Engineer: The target is a UBC core domain-containing protein, possibly just one domain of it: MEWHHSRTLQGNQFTIQTNFENRIYSLYIECGPNYPQTPPILKFNNKCNLPCVNQGNGRVDNLNLLKNWKETTTIEHLLTAIKQEMVANKGLKQPPEDAYY

The starting binder is a nanobody: QVQLQESGGGLVQAGGSLRLSCAASGSISSIKTMGWYRQAPGKEREFVAGILSDGFTLYADSVKGRFTISRDNDTVYLQMNSLKPEDTAVYYCAASHDFLAFGPDEMDYWGQGTQVTVSS

This is the structural model for those sequences.
């Protein structure tokens, strides 16, 4: 179960995919012009029920690494933390697989 | 192939400390993640602490502030302070080639486990 990404080279924007609950989830990542001094924006395209994900818009908001951002935090650290949340919450019911934000 | 050997388990009174060690050998240059897992009787094996090859660490909420994972070359340590009876379990060292492998079913290599028993 690895993150796979297709990369767009505009504004350090890219999309990464992972398996969760036997489905493929797509996560959009945007590193703004002040990155890494400011955190990136991470947003699920698929509706994804996790504590760290805002259920109204798909933003990964409630993640300690983002709330306590350090310039040394990497995208790999963020993906690792999200994956740990997925493993810890594997029993949560997920929205329909064709539901998007 | 990678071999993992844990040491440092034992019996300790509540409030005490133990330091676990995990020596890794074999084809270890491509290991991205090493970590500690534990399994209490009748429970599923659960993540305790992990360390990435760049030194980044993660902890389960139940051990934050009490346990510290660290790495010195090919050996990973788990310093366990302020131990509680709830920490009683067999502790396993694990390693993976994938930095996103944290579930027990996702780890590539396992040690044999070391018993930690915390008496009240």
């Amino acid at each position: 179960m690895e993150w796979h990404h297709s990369r767009t080279l505009q504004g350090n924007q890219f999309t990464i995919q992972t398996n969760f609950e036997n489905r493929i989830y797509s996560l959009y990542i945007e590193c703004g012009p002040n990155y890494p001094q400011t955190p990136p924006i991470l947003k699920f395209n698929n509706k994804c029920n996790l504590p760290c994900v805002n259920q109204g818009n798909g933003r990964v908001d409630n993640l300690n690494l983002l709330k306590n951002w350090k310039e040394t935090t990497t995208i790999e650290h963020l993906l690792t933390a999200i994956k740990q949340e997925m493993v810890a919450n594997k029993g949560l019911k997920q929205p329909p697989e064709d539901a998007y934000y | 192939q990678v071999q993992l050997q844990e040491s440092g388990g034992g019996l300790v009174q509540a409030g005490g400390s133990l330091r676990l060690s995990c020596a890794a050998s074999g084809s270890i240059s491509s290991i991205k993640t090493m970590g500690w897992y534990r399994q209490a009787p009748g429970k599923e094996r659960e993540f305790v602490a992990g360390i990435l090859s760049d030194g980044f660490t993660l902890y389960a909420d139940s051990v934050k502030g009490r346990f510290t994972i660290s790495r010195d070359n090919d050996t990973v340590y788990l310093q366990m302070n302020s131990l509680k009876p709830e920490d009683t379990a067999v502790y396993y060292c694990a390693a993976s080639h994938d930095f996103l492998a944290f579930g027990p079913d996702e780890m590539d290599y396992w040690g044999q486990g070391t018993q930690v028993t915390v008496s009240s």

Where do they meet?

Analyst: The site is mostly helical, with a few loop residues. All structures and binding effects here are predicted by computation, not measured. Numbering runs sequentially along each chain rather than by an antibody scheme.

From the binder's CDR2 loop, Asp54, Phe56 and Leu58 cover target Leu65, His77, Thr80 and Ala81. From CDR3, Phe99, Leu100 and Phe102 gather around target Thr80, Glu106 forms a salt bridge with target Lys83, and Asp98 lies near the like-charged target Glu2. In the framework, Glu44 pairs with target Lys90 and Phe47 rests on target Gln84.

Engineer: Each round mutates the working design, the best so far. What does F56Q in CDR2 do?

Analyst: It comes out behind in the prediction. Binder Phe56 lies against target Leu65 and His77, and with glutamine the binder cannot be placed reliably. A flexible, polar amide is probably a poor substitute for the flat ring.

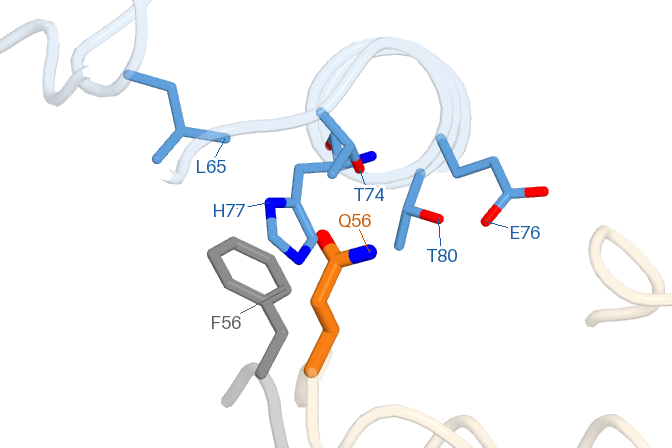
F56Q near target Leu65, His77 and Thr80, with the old side chain gray, the new one orange and target residues blue. These views use one predicted model apiece and draw its polar contacts as dashes; a bond that most other predictions lack is treated as absent in the text.

Engineer: What about F99T in CDR3?

Analyst: The prediction puts it behind the working design. Binder Phe99 leans on target Glu76, and its backbone hydrogen-bonds to target Thr80. The threonine variant has no dependable binding position, perhaps because a short, branched side chain cannot cover the same surface.

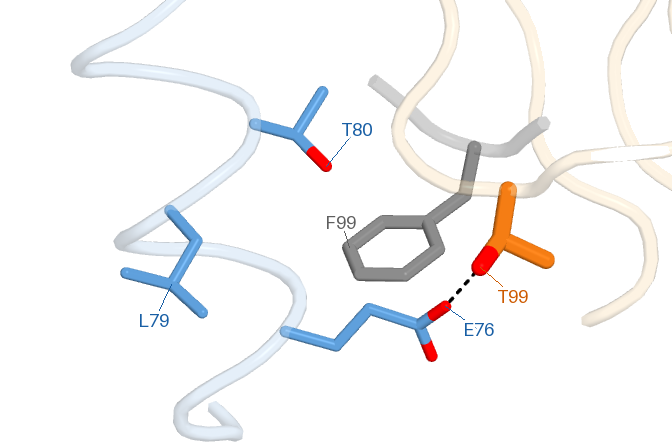
F99T beside target Glu76, Leu79 and Thr80.

Engineer: And arginine there, F99R?

Analyst: That also comes out behind. Arginine could in principle pair with target Glu76, which the phenylalanine touches, but no trustworthy arrangement emerges. The position seems to need nonpolar packing more than an opposite charge.

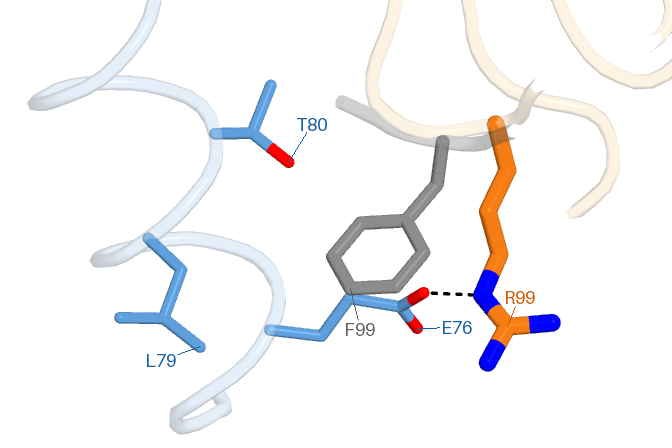
F99R with target Glu76, Leu79 and Thr80.

Engineer: How does F102I, also in CDR3, fare?

Analyst: It comes out far ahead in the prediction and becomes the working design. Where binder Phe102 touches target Thr80, isoleucine settles against target Lys83, Gln84 and Val87. Backbone hydrogen bonds appear from binder Tyr59 to target Gln84 and from binder Leu100 to target Lys83, while binder Leu58 leaves target Ala81. The smaller, branched side chain plausibly fits the helix better and lets the backbone approach.

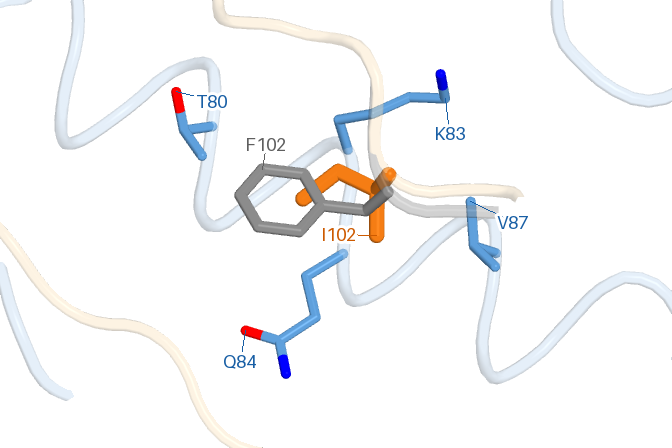
F102I among target Thr80, Lys83, Gln84 and Val87.

Engineer: With Ile102 in place, what does F56L do?

Analyst: It falls far behind in the prediction. The ring that meets target Leu65 and His77 is gone, and the binder's placement becomes uncertain. Since leucine is also nonpolar, hydrophobicity alone appears insufficient here.

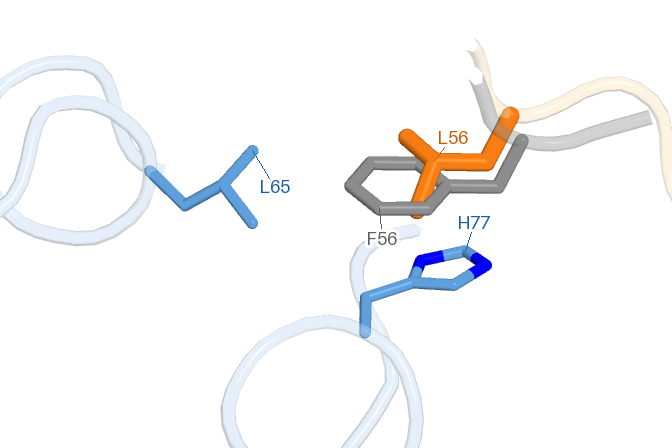
F56L next to target Leu65 and His77.

Engineer: What happens with L100F in CDR3?

Analyst: This mutation comes out behind. Binder Leu100 nestles among target Met1, Trp3, Leu79 and Thr80. Phenylalanine keeps the latter pair and adds target Glu76, but loses Met1, Trp3 and the backbone bond to target Lys83. Binder Asp98 also ends up near target Glu2, a likely repulsion. The bulkier ring may shift the loop.

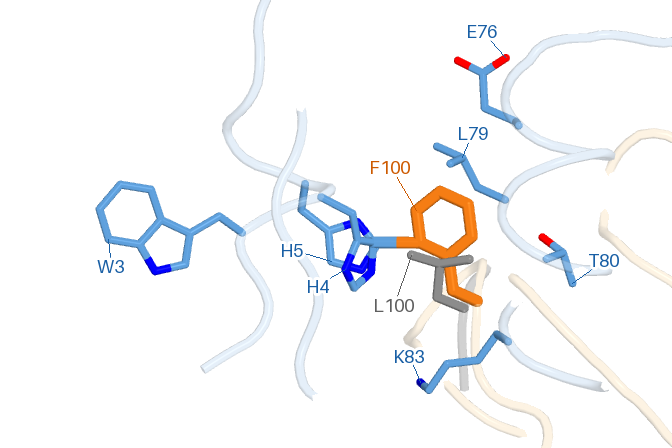
L100F amid target Trp3, Glu76, Leu79, Thr80 and Lys83.

Engineer: And D54S in CDR2?

Analyst: The prediction places it far behind. Binder Asp54 hydrogen-bonds to target His77, whereas the serine variant yields no reliable complex. Serine can form hydrogen bonds too, so aspartate's reach or negative charge may be what matters.

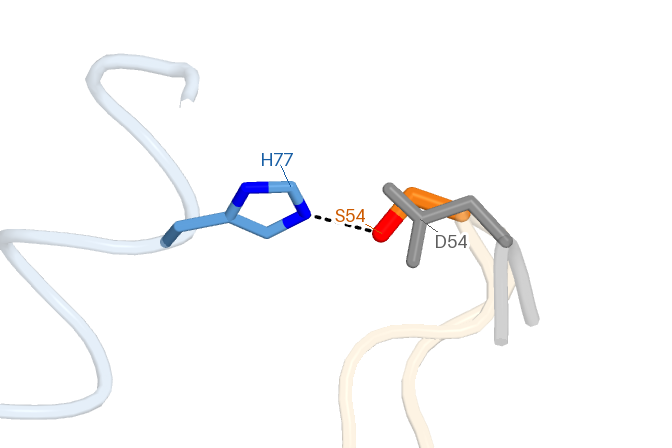
D54S beside target His77.

Engineer: What does serine do nearby, in F56S?

Analyst: It comes out far behind as well. Without the ring against target Leu65 and His77, the binder again lacks a convincing position. Together with glutamine and leucine, this suggests that the patch needs a broad aromatic face.

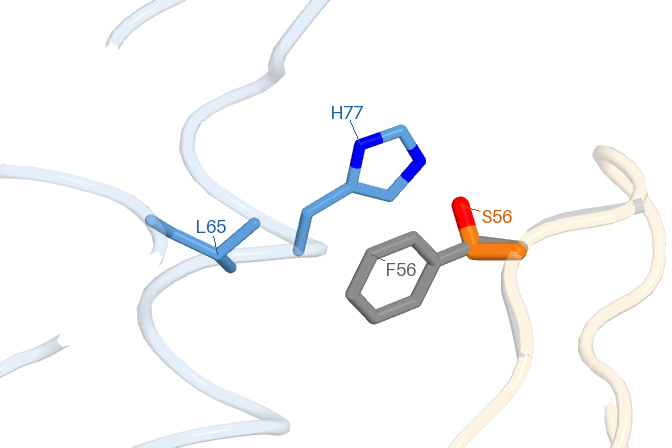
F56S laid onto the earlier design's pose, with target Leu65 and His77.

Engineer: How about L100Y in CDR3?

Analyst: Tyrosine lands far behind in the prediction. It retains leucine's contacts with target Trp3, Leu79 and Thr80 and adds Glu76, but gives up target Met1 and the backbone bond to target Lys83. Binder Ile102 also loses that lysine, while binder Leu58 regains target Ala81. Both aromatic replacements lose the same backbone bond, which hints that a ring is too bulky here.

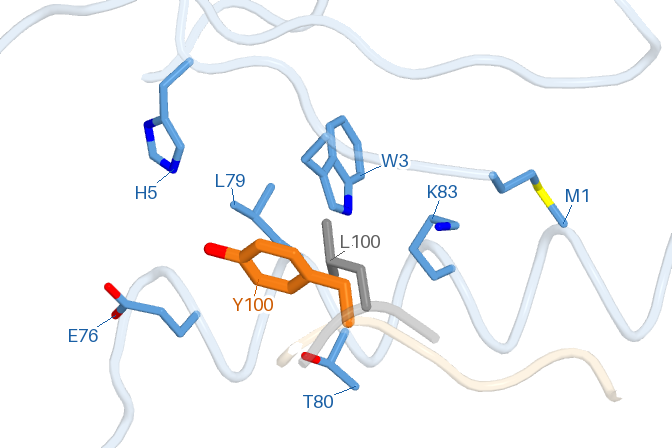
L100Y among target Met1, Trp3, Glu76, Leu79, Thr80 and Lys83.

Engineer: What comes of L58Q in CDR2?

Analyst: It comes out about level, so leucine stays. Binder Leu58 rests on target Thr80 and Gln84. Glutamine touches target Thr80 and Ala81 and hydrogen-bonds to Gln84. The new bond may only repay the cost of taking an amide out of water.

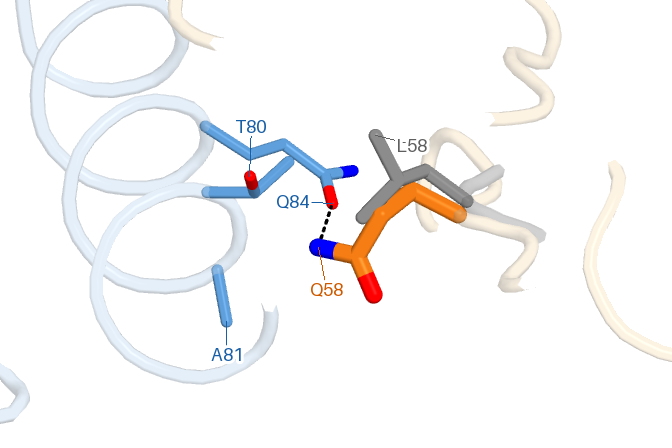
L58Q with target Thr80, Ala81 and Gln84.

Engineer: And F99Y, which adds a hydroxyl in CDR3?

Analyst: That round comes out far behind in the prediction. In the working design, binder Phe99 lies against target Glu76 and Leu79, and tyrosine keeps only Glu76. The hydroxyl may be unwelcome beside the nonpolar leucine, consistent with the threonine and arginine results, though the contacts hardly explain so large a drop.

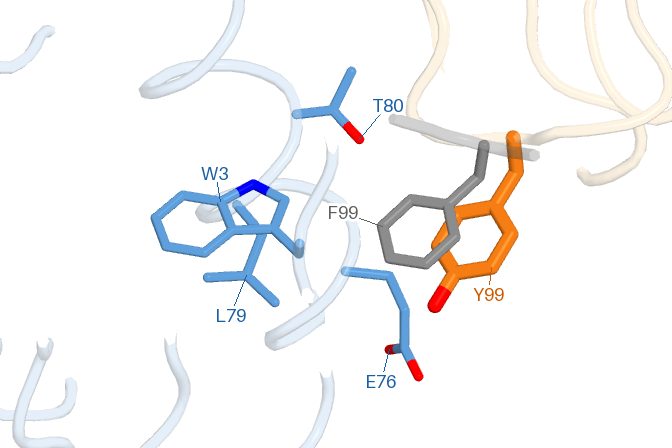
F99Y near target Trp3, Glu76, Leu79 and Thr80.

Engineer: What does G103E in CDR3 do?

Analyst: It comes out ahead in the prediction and joins F102I in the working design. Binder Gly103 only grazes target Val87. Glutamate lies against that valine and forms a salt bridge with target Lys90. Binder Phe56 gains target Thr80, while framework Glu44 loses its bridge to Lys90 and framework Phe47 leaves target Gln84. Glutamate probably suits this spot by offering a carbon stem to the valine and a charged tip to the lysine.

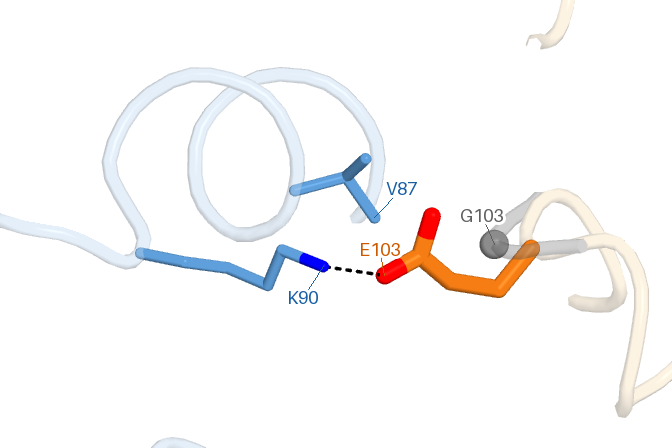
G103E beside target Val87 and Lys90.

Engineer: How does S96A, earlier in CDR3, compare?

Analyst: The prediction is essentially unchanged, and serine stays. Neither residue holds a steady contact with the target, so the hydroxyl seems to matter little to the interface.

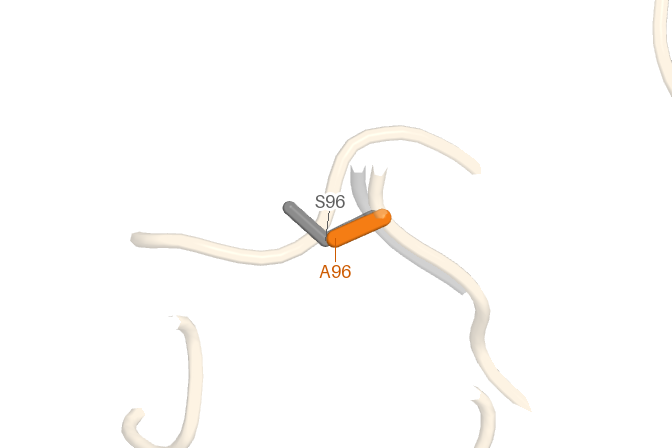
S96A, with no target residue close enough to draw.

Engineer: What about S53R in CDR2?

Analyst: It comes out roughly even and is not kept. Neither serine nor the much longer arginine engages the target consistently, so the added charge apparently finds no partner.

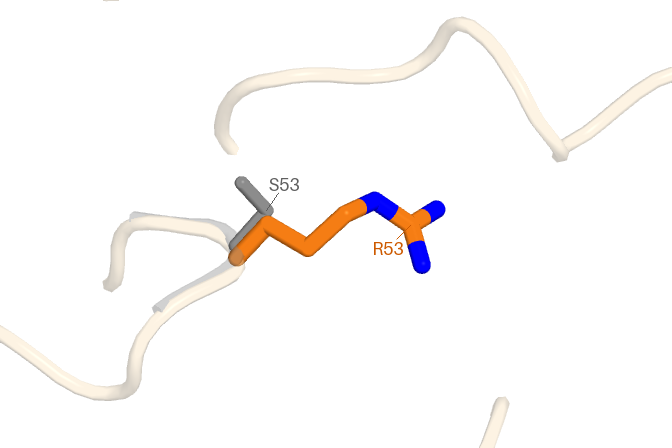
S53R, with no target residue within drawing range.

Engineer: And I102N in CDR3?

Analyst: Asparagine comes out behind in the prediction. In the working design, binder Ile102 sits against target Lys83 and Gln84. Asparagine touches and hydrogen-bonds to Lys83 but loses Gln84, and binder Phe56 loses target Thr80. Given the phenylalanine comparison, the position seems to prefer a side chain that is both compact and nonpolar.

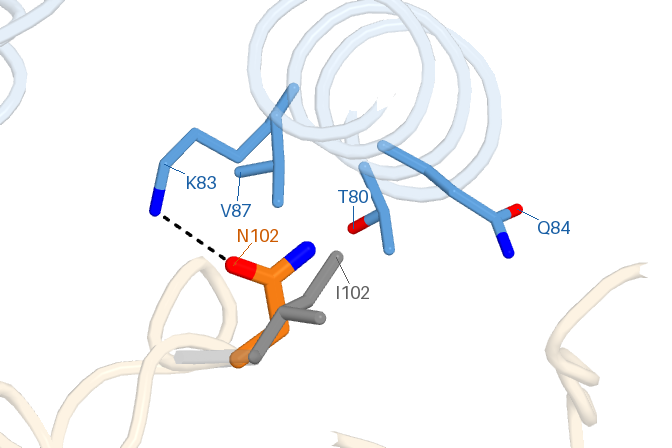
I102N among target Thr80, Lys83, Gln84 and Val87.

Engineer: What does L58V in CDR2 do?

Analyst: It comes out about level with the working design, which keeps leucine. The shorter valine holds target Thr80 but no longer reaches target Gln84, which binder Phe47 now touches again. Those changes may offset each other.

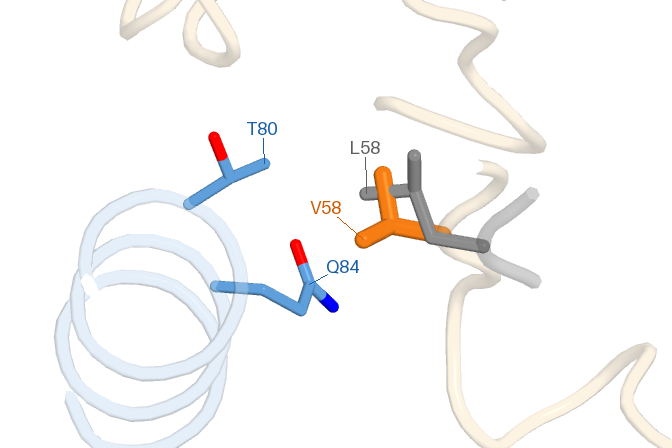
L58V next to target Thr80 and Gln84.

Engineer: And S30G in CDR1?

Analyst: The prediction puts it neither ahead nor behind, so serine remains. Neither residue makes lasting contact with the target, which probably explains the indifference.

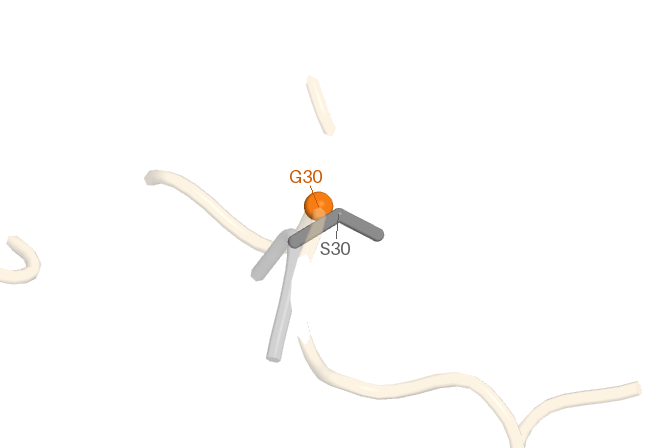
S30G, with no target residue near enough to show.

Engineer: Which design is best overall?

Analyst: The one carrying F102I and G103E. It comes out far ahead of the start in the prediction, with moderate confidence in its modelled interface. Its sequence is: QVQLQESGGGLVQAGGSLRLSCAASGSISSIKTMGWYRQAPGKEREFVAGILSDGFTLYADSVKGRFTISRDNDTVYLQMNSLKPEDTAVYYCAASHDFLAIEPDEMDYWGQGTQVTVSS

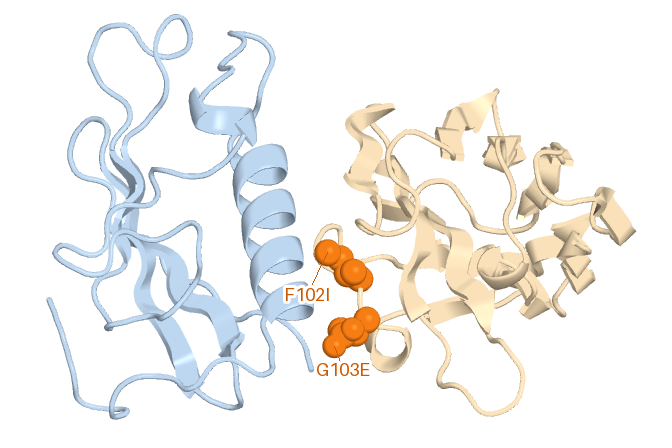
The whole final complex, with the target pale blue, the binder pale orange and the side chains from F102I and G103E as orange spheres.

Engineer: What does this target want from a binder?

Analyst: The predictions favor closely fitted nonpolar side chains along the target's helical surface, flanked by acidic ones. In CDR2, they favor binder Asp54 bonding to target His77, and the aromatic Phe56 over target Leu65, His77 and Thr80. In CDR3, they favor binder Phe99 against target Glu76 and Leu79, binder Leu100 among target Trp3, Leu79 and Thr80, and the compact binder Ile102 against target Lys83 and Gln84.

Binder Glu103 and Glu106 pair with target Lys90 and Lys83 respectively, though no mutation tests Glu106. Backbone hydrogen bonds from binder Tyr59 to target Gln84 and from binder Leu100 to target Lys83 complete the modelled interface.

Binder position 58 tolerates glutamine or valine, and the mutations at 30, 53 and 96 change little. The predictions argue against removing the ring at 56, shortening Asp54 to serine, putting rings at 100 or 102, and adding polar groups at 99 or 102, even where a new hydrogen bond forms.